# Reading a Binder Interface: The DUF1795 Domain-Containing Protein

The target is a DUF1795 domain-containing protein from Bacteroidota. The binder is a 63-residue minibinder. Structures here are computed models, and every effect on binding comes from a calculated interface score, not from an experiment.

Target sequence: MKHLLIAGLLCSILISWKFDPVELEKKEILEGKVEILLPKHFGIMPEEMLLLKYPSENRPTLVYSDENGTVNIAFNLTASRASQQQLESYKKVFISTFKSSFPTAEWEGNGIKEINGRKVGYLEVVTQAIDTKIYNLLFFTDLDGRLLICTFNCTVENRVEWNEPGKRIFNSLTIK

Starting binder sequence: MTKEEQKALREEIRRESEKLERKIREATAGKDPDLVDAIVAFLAHNPYFIAPAILYRSIKEDR

The predicted pose of the binder on its target:
């Protein structure tokens, strides 16, 4: 009897910790041109953290993160011209650049995927930072004739919690 | 994290960022400059590619 009660309590605790999923909510960003699911508890990165994390003025247009900055989603609407027909070419440039810059990277996938009526290029790669490995899901498409680059990043330690939510965020991308 | 440690961390990130930027620009020689700058922004100018765990500890200790 006591062992069954203890086991039941431990299972409830483990289930609660394991099944507290990341809540996502729909956001309109980039002047309403993009709709995407973002974590409910994420906010726009504060200026103090931006200065620490992105010291160059050449930085992403918009960054959403958890309060500690350990999981983030970044967007850059670039000056590069882009179209649906150019995504394969851009994918090849991204892949060759990552391979040259991170020769020890661990590749998990790449492709062109139809998402909400639009082709979206993507790559998944684990890169080595100074102190840990980083999972990167980079995805990109055209927005008003320009290349939109999006990233979802987390340390590999966060993947147990964030691998599925990162995929849901990617698959929610909608160009209006 | 102390002010001295924060300064040392920012300098280490800066050095690694500059090294990575050089690698990226060499790998993308002859490509569209706007594309190259965008890649540099997401990789070399993004501390999450350089030192994410150190930054996490710094934020936790200050907050």
């Amino acid at each position: 009897m006591k062992h069954l009660l203890i086991a039941g309590l431990l299972c409830s605790i483990l289930i609660s910790w394991k099944f507290d999923p990341v809540e996502l909510e729909k956001k309109e960003i980039l002047e309403g041109k993009v709709e995407i699911l973002l974590p409910k508890h994420f906010g726009i990165m504060p200026e103090e953290m931006l200065l620490l994390k992105y010291p160059s003025e050449n930085r992403p247009t918009l960054v959403y993160s958890d309060e500690n900055g350990t999981v983030n989603i970044a967007f850059n609407l670039t000056a590069s011209r882009a179209s649906q027909q150019q995504l394969e070419s851009y994918k090849k440039v991204f892949i060759s650049t990552f391979k040259s810059s991170f020769p020890t990277a661990e590749w998990e996938g790449n492709g062109i995927k139809e998402i909400n009526g639009r082709k979206v290029g993507y790559l998944e790669v684990v890169t080595q930072a100074i102190d840990t490995k980083i999972y990167n899901l980079l995805f990109f498409t055209d927005l008003d004739g320009r290349l939109l680059i999006c990233t979802f990043n987390c340390t590999v330690e966060n993947r147990v919690e964030w691998n599925e939510p990162g995929k849901r965020i990617f698959n929610s991308l909608t160009i209006k | 994290m102390t002010k001295e440690e924060q300064k040392a961390l920012r300098e280490e990130i800066r050095r690694e960022s500059e090294k990575l930027e050089r690698k990226i620009r060499e790998a993308t020689a002859g490509k569209d400059p706007d594309l190259v700058d965008a890649i540099v922004a997401f990789l070399a100018h993004n501390p999450y590619f350089i030192a994410p765990a150190i930054l996490y500890r710094s934020i936790k200790e200050d907050r």

The binder has three helices. In the starting model, helix 1 rests on target I130, T97, S101 and F102. Helix 2 places L35 and I39 against target F94, and F42 over target P60, A74, N76, I149 and T151. The loop from 44 to 49 crosses target K53, Y54 and N136. Helix 3 runs past target I130 to D131, L52 and M49, and R63 beyond it forms a salt bridge with target E48.

Each trial swaps residues in the best design so far, called the parent. Try to guess each result before reading on.

## Trial 1: Positions 12, 42, 48 and 50

What happens with E to R at position 12 (helix 1), F to E at 42 (helix 2), Y to F at 48 (loop) and I to T at 50 (helix 3)?

Prediction: binding is essentially unchanged, so the parent stays. R12 still packs on target I130. E42 gives up most of F42's packing but hydrogen-bonds to target N76 and T151. F48 moves from K53 and G69 toward T70, I134 and N153, while T50 nearly loses I130. Perhaps the new polar contacts offset the lost packing.

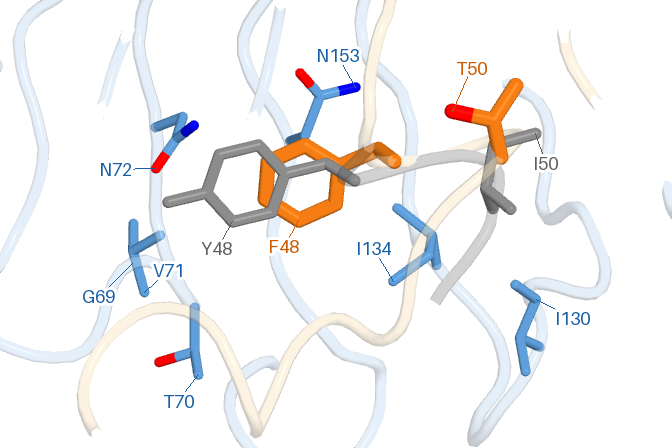
Close-up of Y48F and I50T, with the old side chains gray, the new ones orange and target residues including G69, T70, N72 and I130 blue. The close-ups each come from a single predicted structure, whose polar contacts are dashed; some don't hold up in repeat predictions, and the text doesn't count them.

## Trial 2: Positions 10, 38, 42 and 43

Helix 1 takes R to K at position 10; helix 2 takes A to N at 38, F to H at 42 and L to F at 43. Better or worse?

Prediction: the modelled interface improves, and all four swaps carry forward. Position 10 has no steady contact either way. N38 adds a hydrogen bond to target N76, H42 keeps packing on A74, I149 and T151 and bonds to T151, and F43 extends from F98 to L138. The larger aromatic ring at 43 may help fill that greasy patch, but the swaps are not separated.

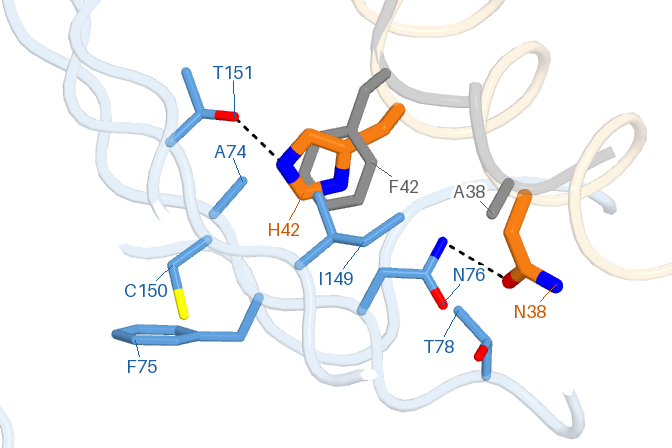
Close-up of F42H and A38N beside target A74, N76, T78, I149 and T151.

## Trial 3: Positions 13 and 48

Now I to W at position 13 (helix 1) joins Y to F at 48 (loop). What follows?

Prediction: affinity is lower, and the parent is kept. W13 trades a faint touch on target I130 for packing on K53. F48 keeps the same neighbors as Y48, namely target M45, G69 and N72, while P52 loses T155. The listed contacts do not clearly account for the drop.

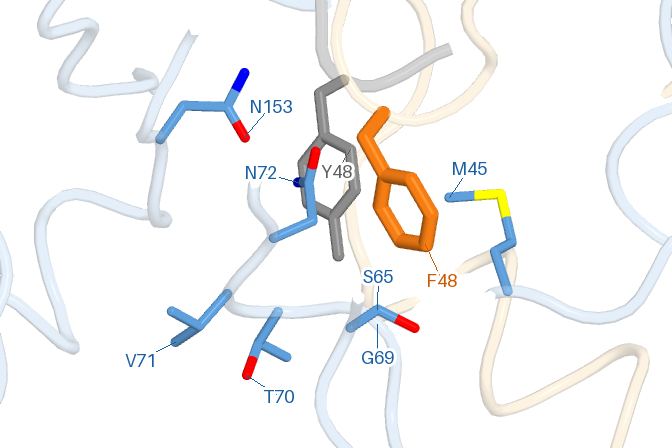
Close-up of Y48F beside target M45, G69, N72 and N153.

## Trial 4: Positions 38, 41, 49 and 59

How does the parent respond to N to K at position 38 and A to P at 41 (both helix 2), F to W at 49 (loop) and I to M at 59 (helix 3)?

Prediction: this comes out far behind, and none of the swaps is kept. The model settles on no reliable placement, so the new contacts cannot be read. In the parent, N38 bonds to target N76, A41 packs on N58 and R59, and F49 packs on F102 and N136. Proline inside a helix is a plausible source of trouble, though the trial cannot isolate it.

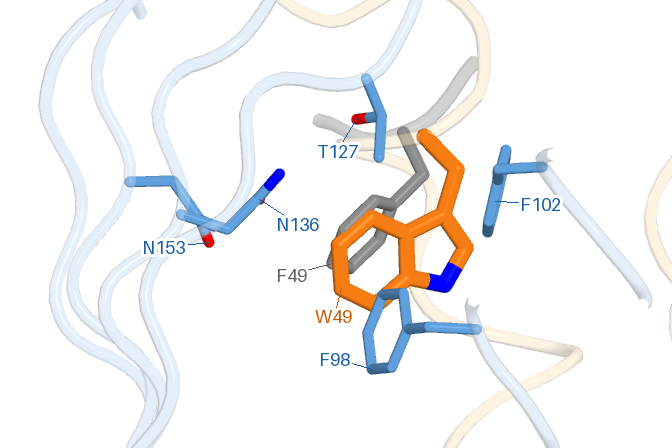
Close-up of F49W beside target F98, F102, T127, N136 and N153.

## Trial 5: Positions 42 and 45

Consider H to A at position 42 (helix 2) with H to N at 45 (loop). Does the interface gain or lose?

Prediction: the modelled interface improves by a large margin, and both swaps enter the new parent. A42 only grazes target N76 and T151, where H42 packed and hydrogen-bonded. N45 exchanges H45's contacts with S56 and N58 for packing on K53 and Y54. The whole pose shifts: S17 reaches target P55 and E21 bonds to S56. The smaller side chains may permit that shift, but neither swap can claim the gain alone.

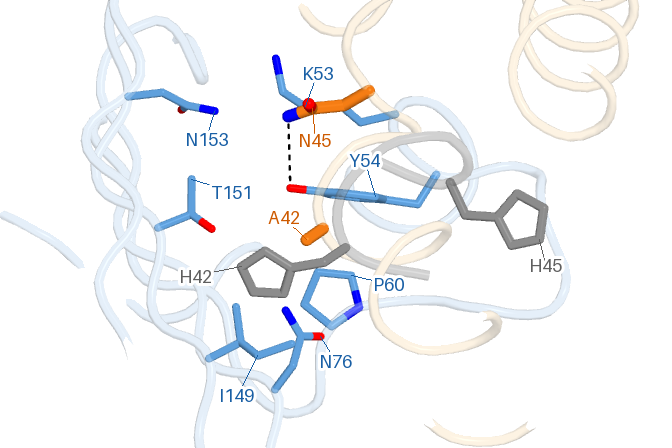
Close-up of H42A and H45N beside target K53, Y54, N76, I149 and T151.

## Trial 6: Positions 37 and 47

What does D to Y at position 37 (helix 2) do alongside P to F at 47 (loop)?

Prediction: the pair is expected to hurt, so the parent stands. Y37 packs on target N58, just as D37 does. F47 keeps the backbone hydrogen bond with I130 and adds packing on P55. Elsewhere N45 leaves K53, I50 leaves T155 and A53 leaves N68, so the added bulk may disturb neighboring contacts.

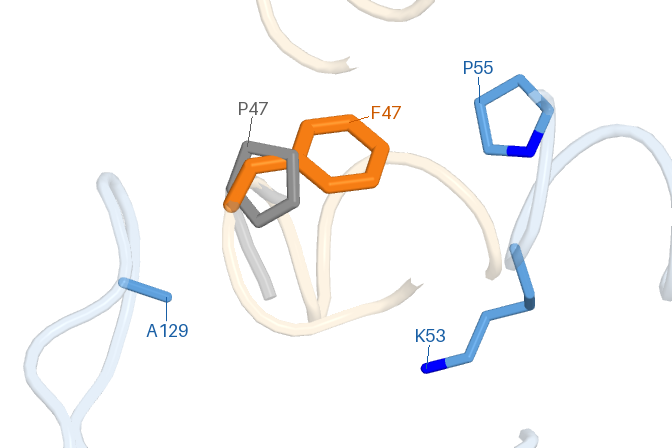
Close-up of P47F beside target K53, P55 and A129.

## Trial 7: Positions 16, 34, 41 and 57

Four swaps arrive together: E to L at position 16 (helix 1), D to N at 34 and A to T at 41 (helix 2), and R to A at 57 (helix 3). What is the result?

Prediction: binding is reduced, and the parent remains. L16 hardly meets target I130. N34 loses D34's hydrogen bonds to S80 and to the backbone of A79 and S80. T41 gains a bond to the backbone of N58, but A57 cannot replace R57's side-chain bond to N68. Lost polar contacts may outweigh the one gained at 41.

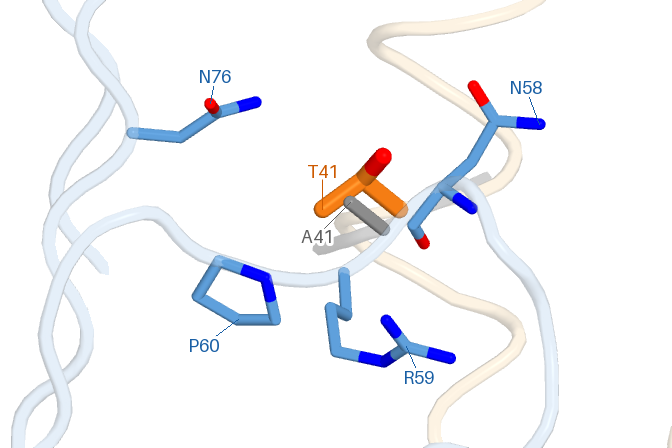
Close-up of A41T beside target N58, R59, P60 and N76.

## Trial 8: Positions 39, 50, 55 and 57

Can the parent accept I to L at position 39 (helix 2) with I to F at 50, L to I at 55 and R to M at 57 (all helix 3)?

Prediction: the outcome is far worse, and all four are dropped. No trustworthy pose emerges, so the cause stays open. The parent has I39 on target F94, I50 on D131, T132 and T155, L55 on L52, and R57 bonded to N68. Methionine's side chain would not be expected to replace that last hydrogen bond.

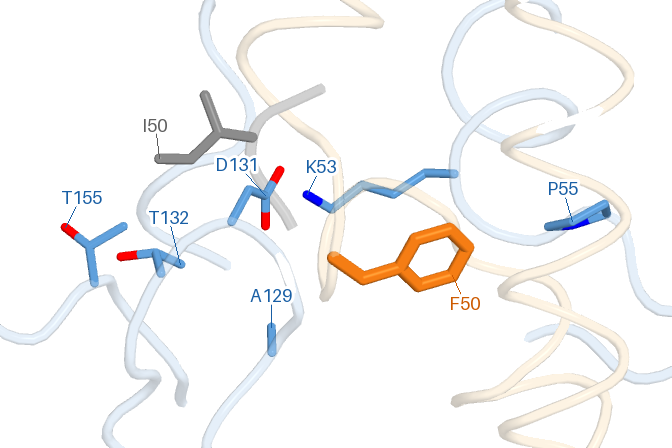
Close-up of I50F, with the variant laid onto the earlier design's pose, beside target K53, D131, T132 and T155.

## Trial 9: Positions 34, 48, 49 and 55

Next come D to H at position 34 (helix 2), Y to K at 48 and F to W at 49 (loop), and L to W at 55 (helix 3). Which way does this go?

Prediction: the variant falls behind, leaving the parent in place. H34 has no steady contact, so D34's bonds to target A79 and S80 vanish. K48 keeps I130 but loses D131. W49 retains much of F49's packing, and W55 adds E48 to L52. Losing the acid at 34 may contribute, but four swaps are mixed here.

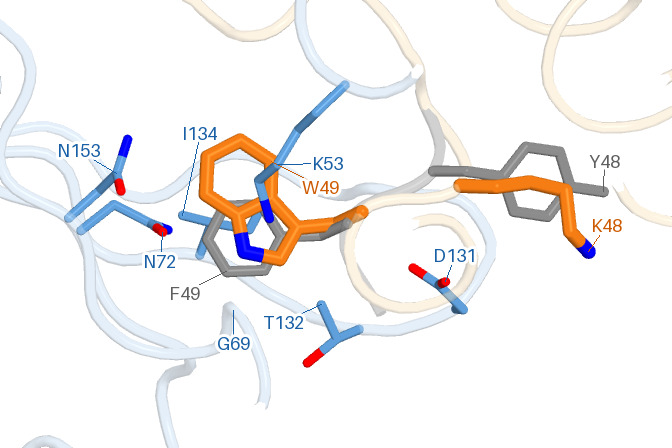
Close-up of F49W and Y48K beside target K53, N72, D131, I134 and N153.

## Trial 10: Positions 39 and 55

What if I becomes Y at position 39 (helix 2) and L becomes V at 55 (helix 3)?

Prediction: affinity is lower, and neither swap is carried on. Y39 leaves target F94 for T97, F98 and S101. V55 still packs on L52, while Y56 loses that residue. Tyrosine's greater size may force the move at 39.

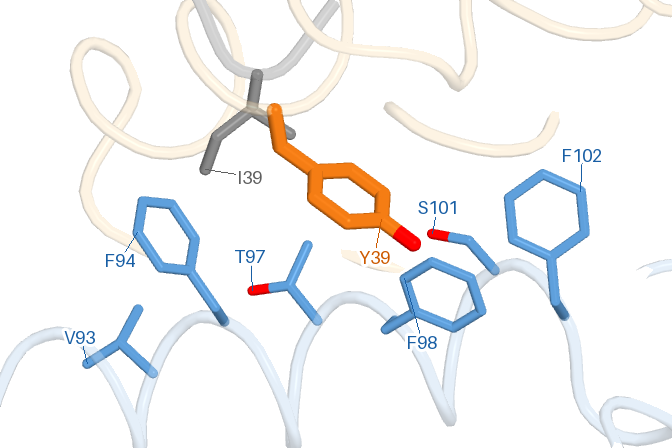
Close-up of I39Y beside target F94, T97, F98 and S101.

## Trial 11: Positions 23, 37, 43 and 56

Take K to H at position 23 (helix 1), D to F at 37 and F to I at 43 (helix 2), and Y to W at 56 (helix 3). What changes?

Prediction: the modelled interface deteriorates, and the parent holds. H23 gains a hydrogen bond to the backbone of target S101, while F37 and W56 keep their predecessors' neighbors. I43, however, packs only on F98, where F43 also covers T97 and F102. The loss of an aromatic ring there is one possible reason.

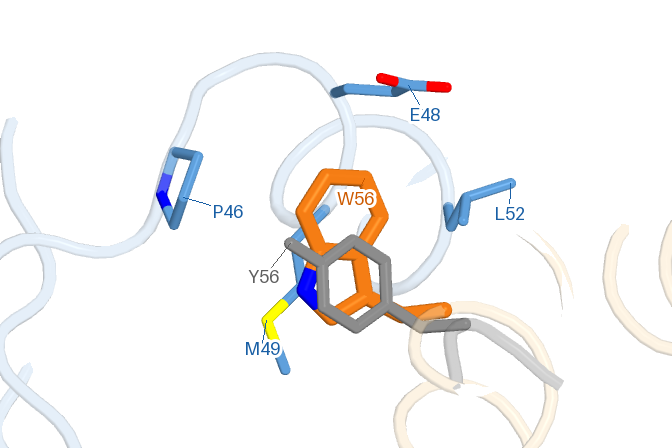
Close-up of Y56W beside target P46, E48, M49 and L52.

## Trial 12: Positions 38 and 51

How do N to Y at position 38 (helix 2) and A to V at 51 (helix 3) fare together?

Prediction: the result is worse, so both are set aside. Y38 still packs on target T78. V51 keeps its backbone hydrogen bond to D131 and packs there too, and K23 and A41 gain bonds. On contacts alone this looks favorable, so the listed changes do not explain the decline.

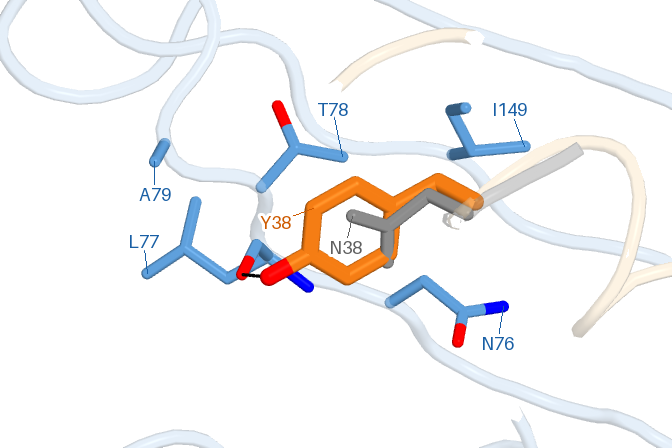
Close-up of N38Y beside target N76, T78, A79 and I149.

## Trial 13: Positions 34, 45, 46 and 49

Now D to S at position 34 (helix 2) meets three loop swaps: N to G at 45, N to Q at 46 and F to W at 49. Does the score move?

Prediction: binding holds about level, and the parent is retained. S34 and G45 barely meet their old partners, target A79 and S80 and target K53 and Y54. Q46 keeps its bond to T127 and adds one to N136, and W49 gains a bond to the backbone of T70. These gains may balance the losses.

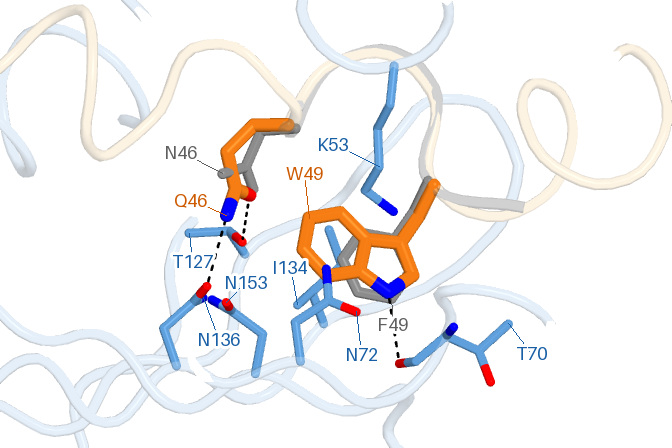
Close-up of F49W and N46Q beside target T70, T127, I134, N136 and N153.

## Trial 14: Positions 32 and 44

What comes of D to N at position 32 and A to M at 44, both in loops?

Prediction: the variant is far weaker, and the parent continues. N32 loses D32's hydrogen bond to target S80. M44 moves from near K53 and Y54 onto S56 and N58. The pose shifts, and T28, D37 and N38 lose their packing on T97, N58 and T78. Methionine's bulk may push the binder out of register, but D32N is not excluded as a cause.

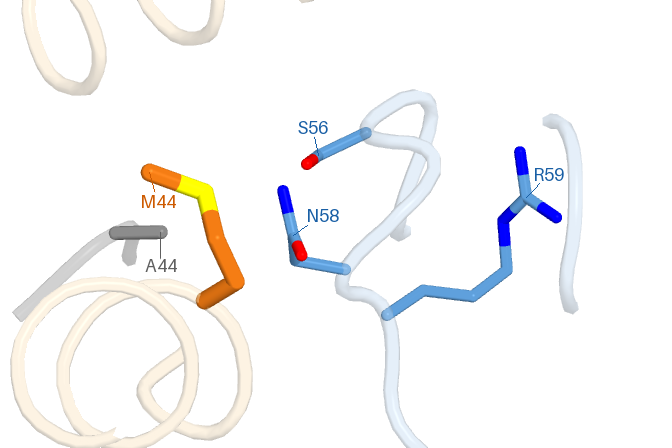
Close-up of A44M, with the old binder laid onto the new pose, beside target S56, N58 and R59.

## Trial 15: Positions 13, 27, 34 and 63

Would you accept I to T at position 13 and A to R at 27 (helix 1), D to E at 34 (helix 2) and R to S at 63 (final loop)?

Prediction: this set is expected to hurt badly, and nothing is adopted. The model finds no dependable pose. In the parent, A27 lies close to target T97, S100 and S101, D34 bonds to A79 and S80, and R63 forms a salt bridge with E48. Uncharged serine cannot make that salt bridge, though the other swaps may matter as much.

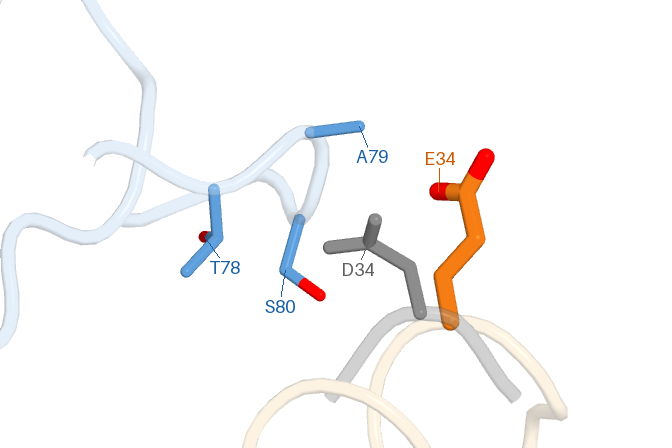
Close-up of D34E beside target T78, A79 and S80.

## Trial 16: Positions 16 and 21

Helix 1 receives E to Q at position 16 and E to L at 21. Gain, loss or neither?

Prediction: binding drops sharply, so the parent keeps both glutamates. Q16 loses its packing on target I130. L21 packs on S56 but cannot supply E21's side-chain hydrogen bond. The pose shifts, costing contacts to T97, N58 and T78. Removing that polar partner may unsettle helix 1.

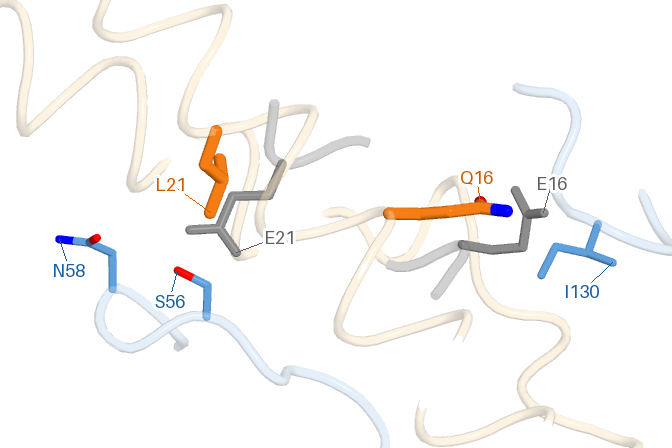
Close-up of E21L and E16Q beside target S56, N58 and I130.

## Trial 17: Positions 47 and 49

What do two loop swaps, P to A at position 47 and F to Y at 49, do?

Prediction: the variant comes out ahead and becomes the new parent. A47 keeps the backbone hydrogen bond with target I130. Y49 keeps F49's packing on T70, T132, I134, N153, C154 and T155, and adds bonds to N72, N153 and the backbone of T70 and N153. A ring that also carries a polar group probably suits this mixed surface, though P47A is not separated from it.

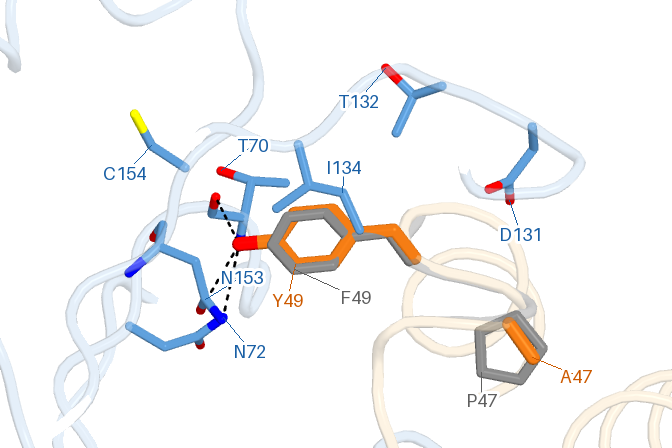
Close-up of F49Y and P47A beside target T70, N72, I134, N153 and C154.

## Trial 18: Positions 17 and 25

Finally for helix 1, S to L at position 17 and R to L at 25. What is the effect?

Prediction: the interface is worse, and the parent is unchanged. L17 packs on target P55 as S17 does. L25 loses R25's hydrogen bond to N58, which a hydrocarbon side chain cannot make. D32 and D34 also lose bonds, to S80 and the backbone of A79.

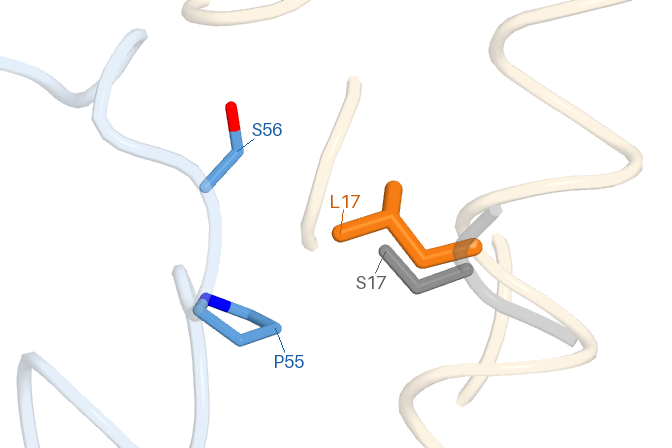
Close-up of S17L beside target P55 and S56.

## The best design

The best design is the trial 17 variant, predicted to be far better than the start. It differs by R10K, A38N, F42A, L43F, H45N, P47A and F49Y.

Final binder sequence: MTKEEQKALKEEIRRESEKLERKIREATAGKDPDLVDNIVAAFANNAYYIAPAILYRSIKEDR

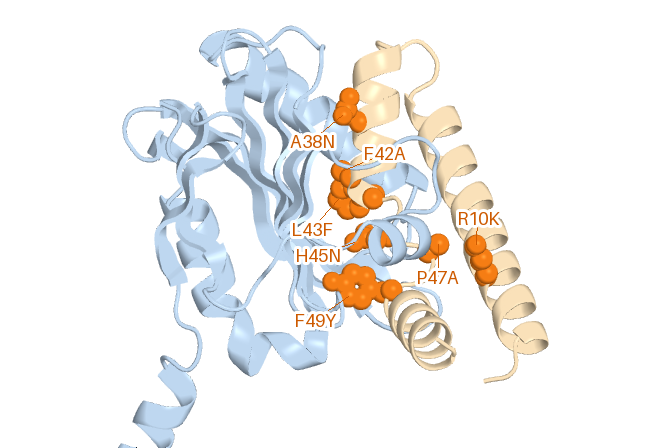
The whole final complex, with the target pale blue, the binder pale orange and side chains that differ from the start as orange spheres.

## What this target wants from a binder

The predictions favor an aromatic residue at 49, set among target T70, I134 and N153. Tyrosine belongs to the best design, while tryptophan never appears in an improved one. They also favor phenylalanine at 43, against F98, F102 and L138, and a compact greasy residue at 39, near F94.

Around these, polar side chains matter. E21 and R25 bond to target S56 and N58, D32 and D34 serve S80, and K60 and R63 answer the negative charge of E48. Position 34 carries some doubt, since serine appears in a trial that holds level.

Small residues look best at 42 and 47, although each arrived with a partner swap. Be wary of methionine at 44, proline at 41, bulky residues at 37 and leucine at 21 or 25. These cautions come from combined swaps, so they are leads, not rules. More contacts do not guarantee a better prediction: position 42 gives up most of its own in the largest single step forward.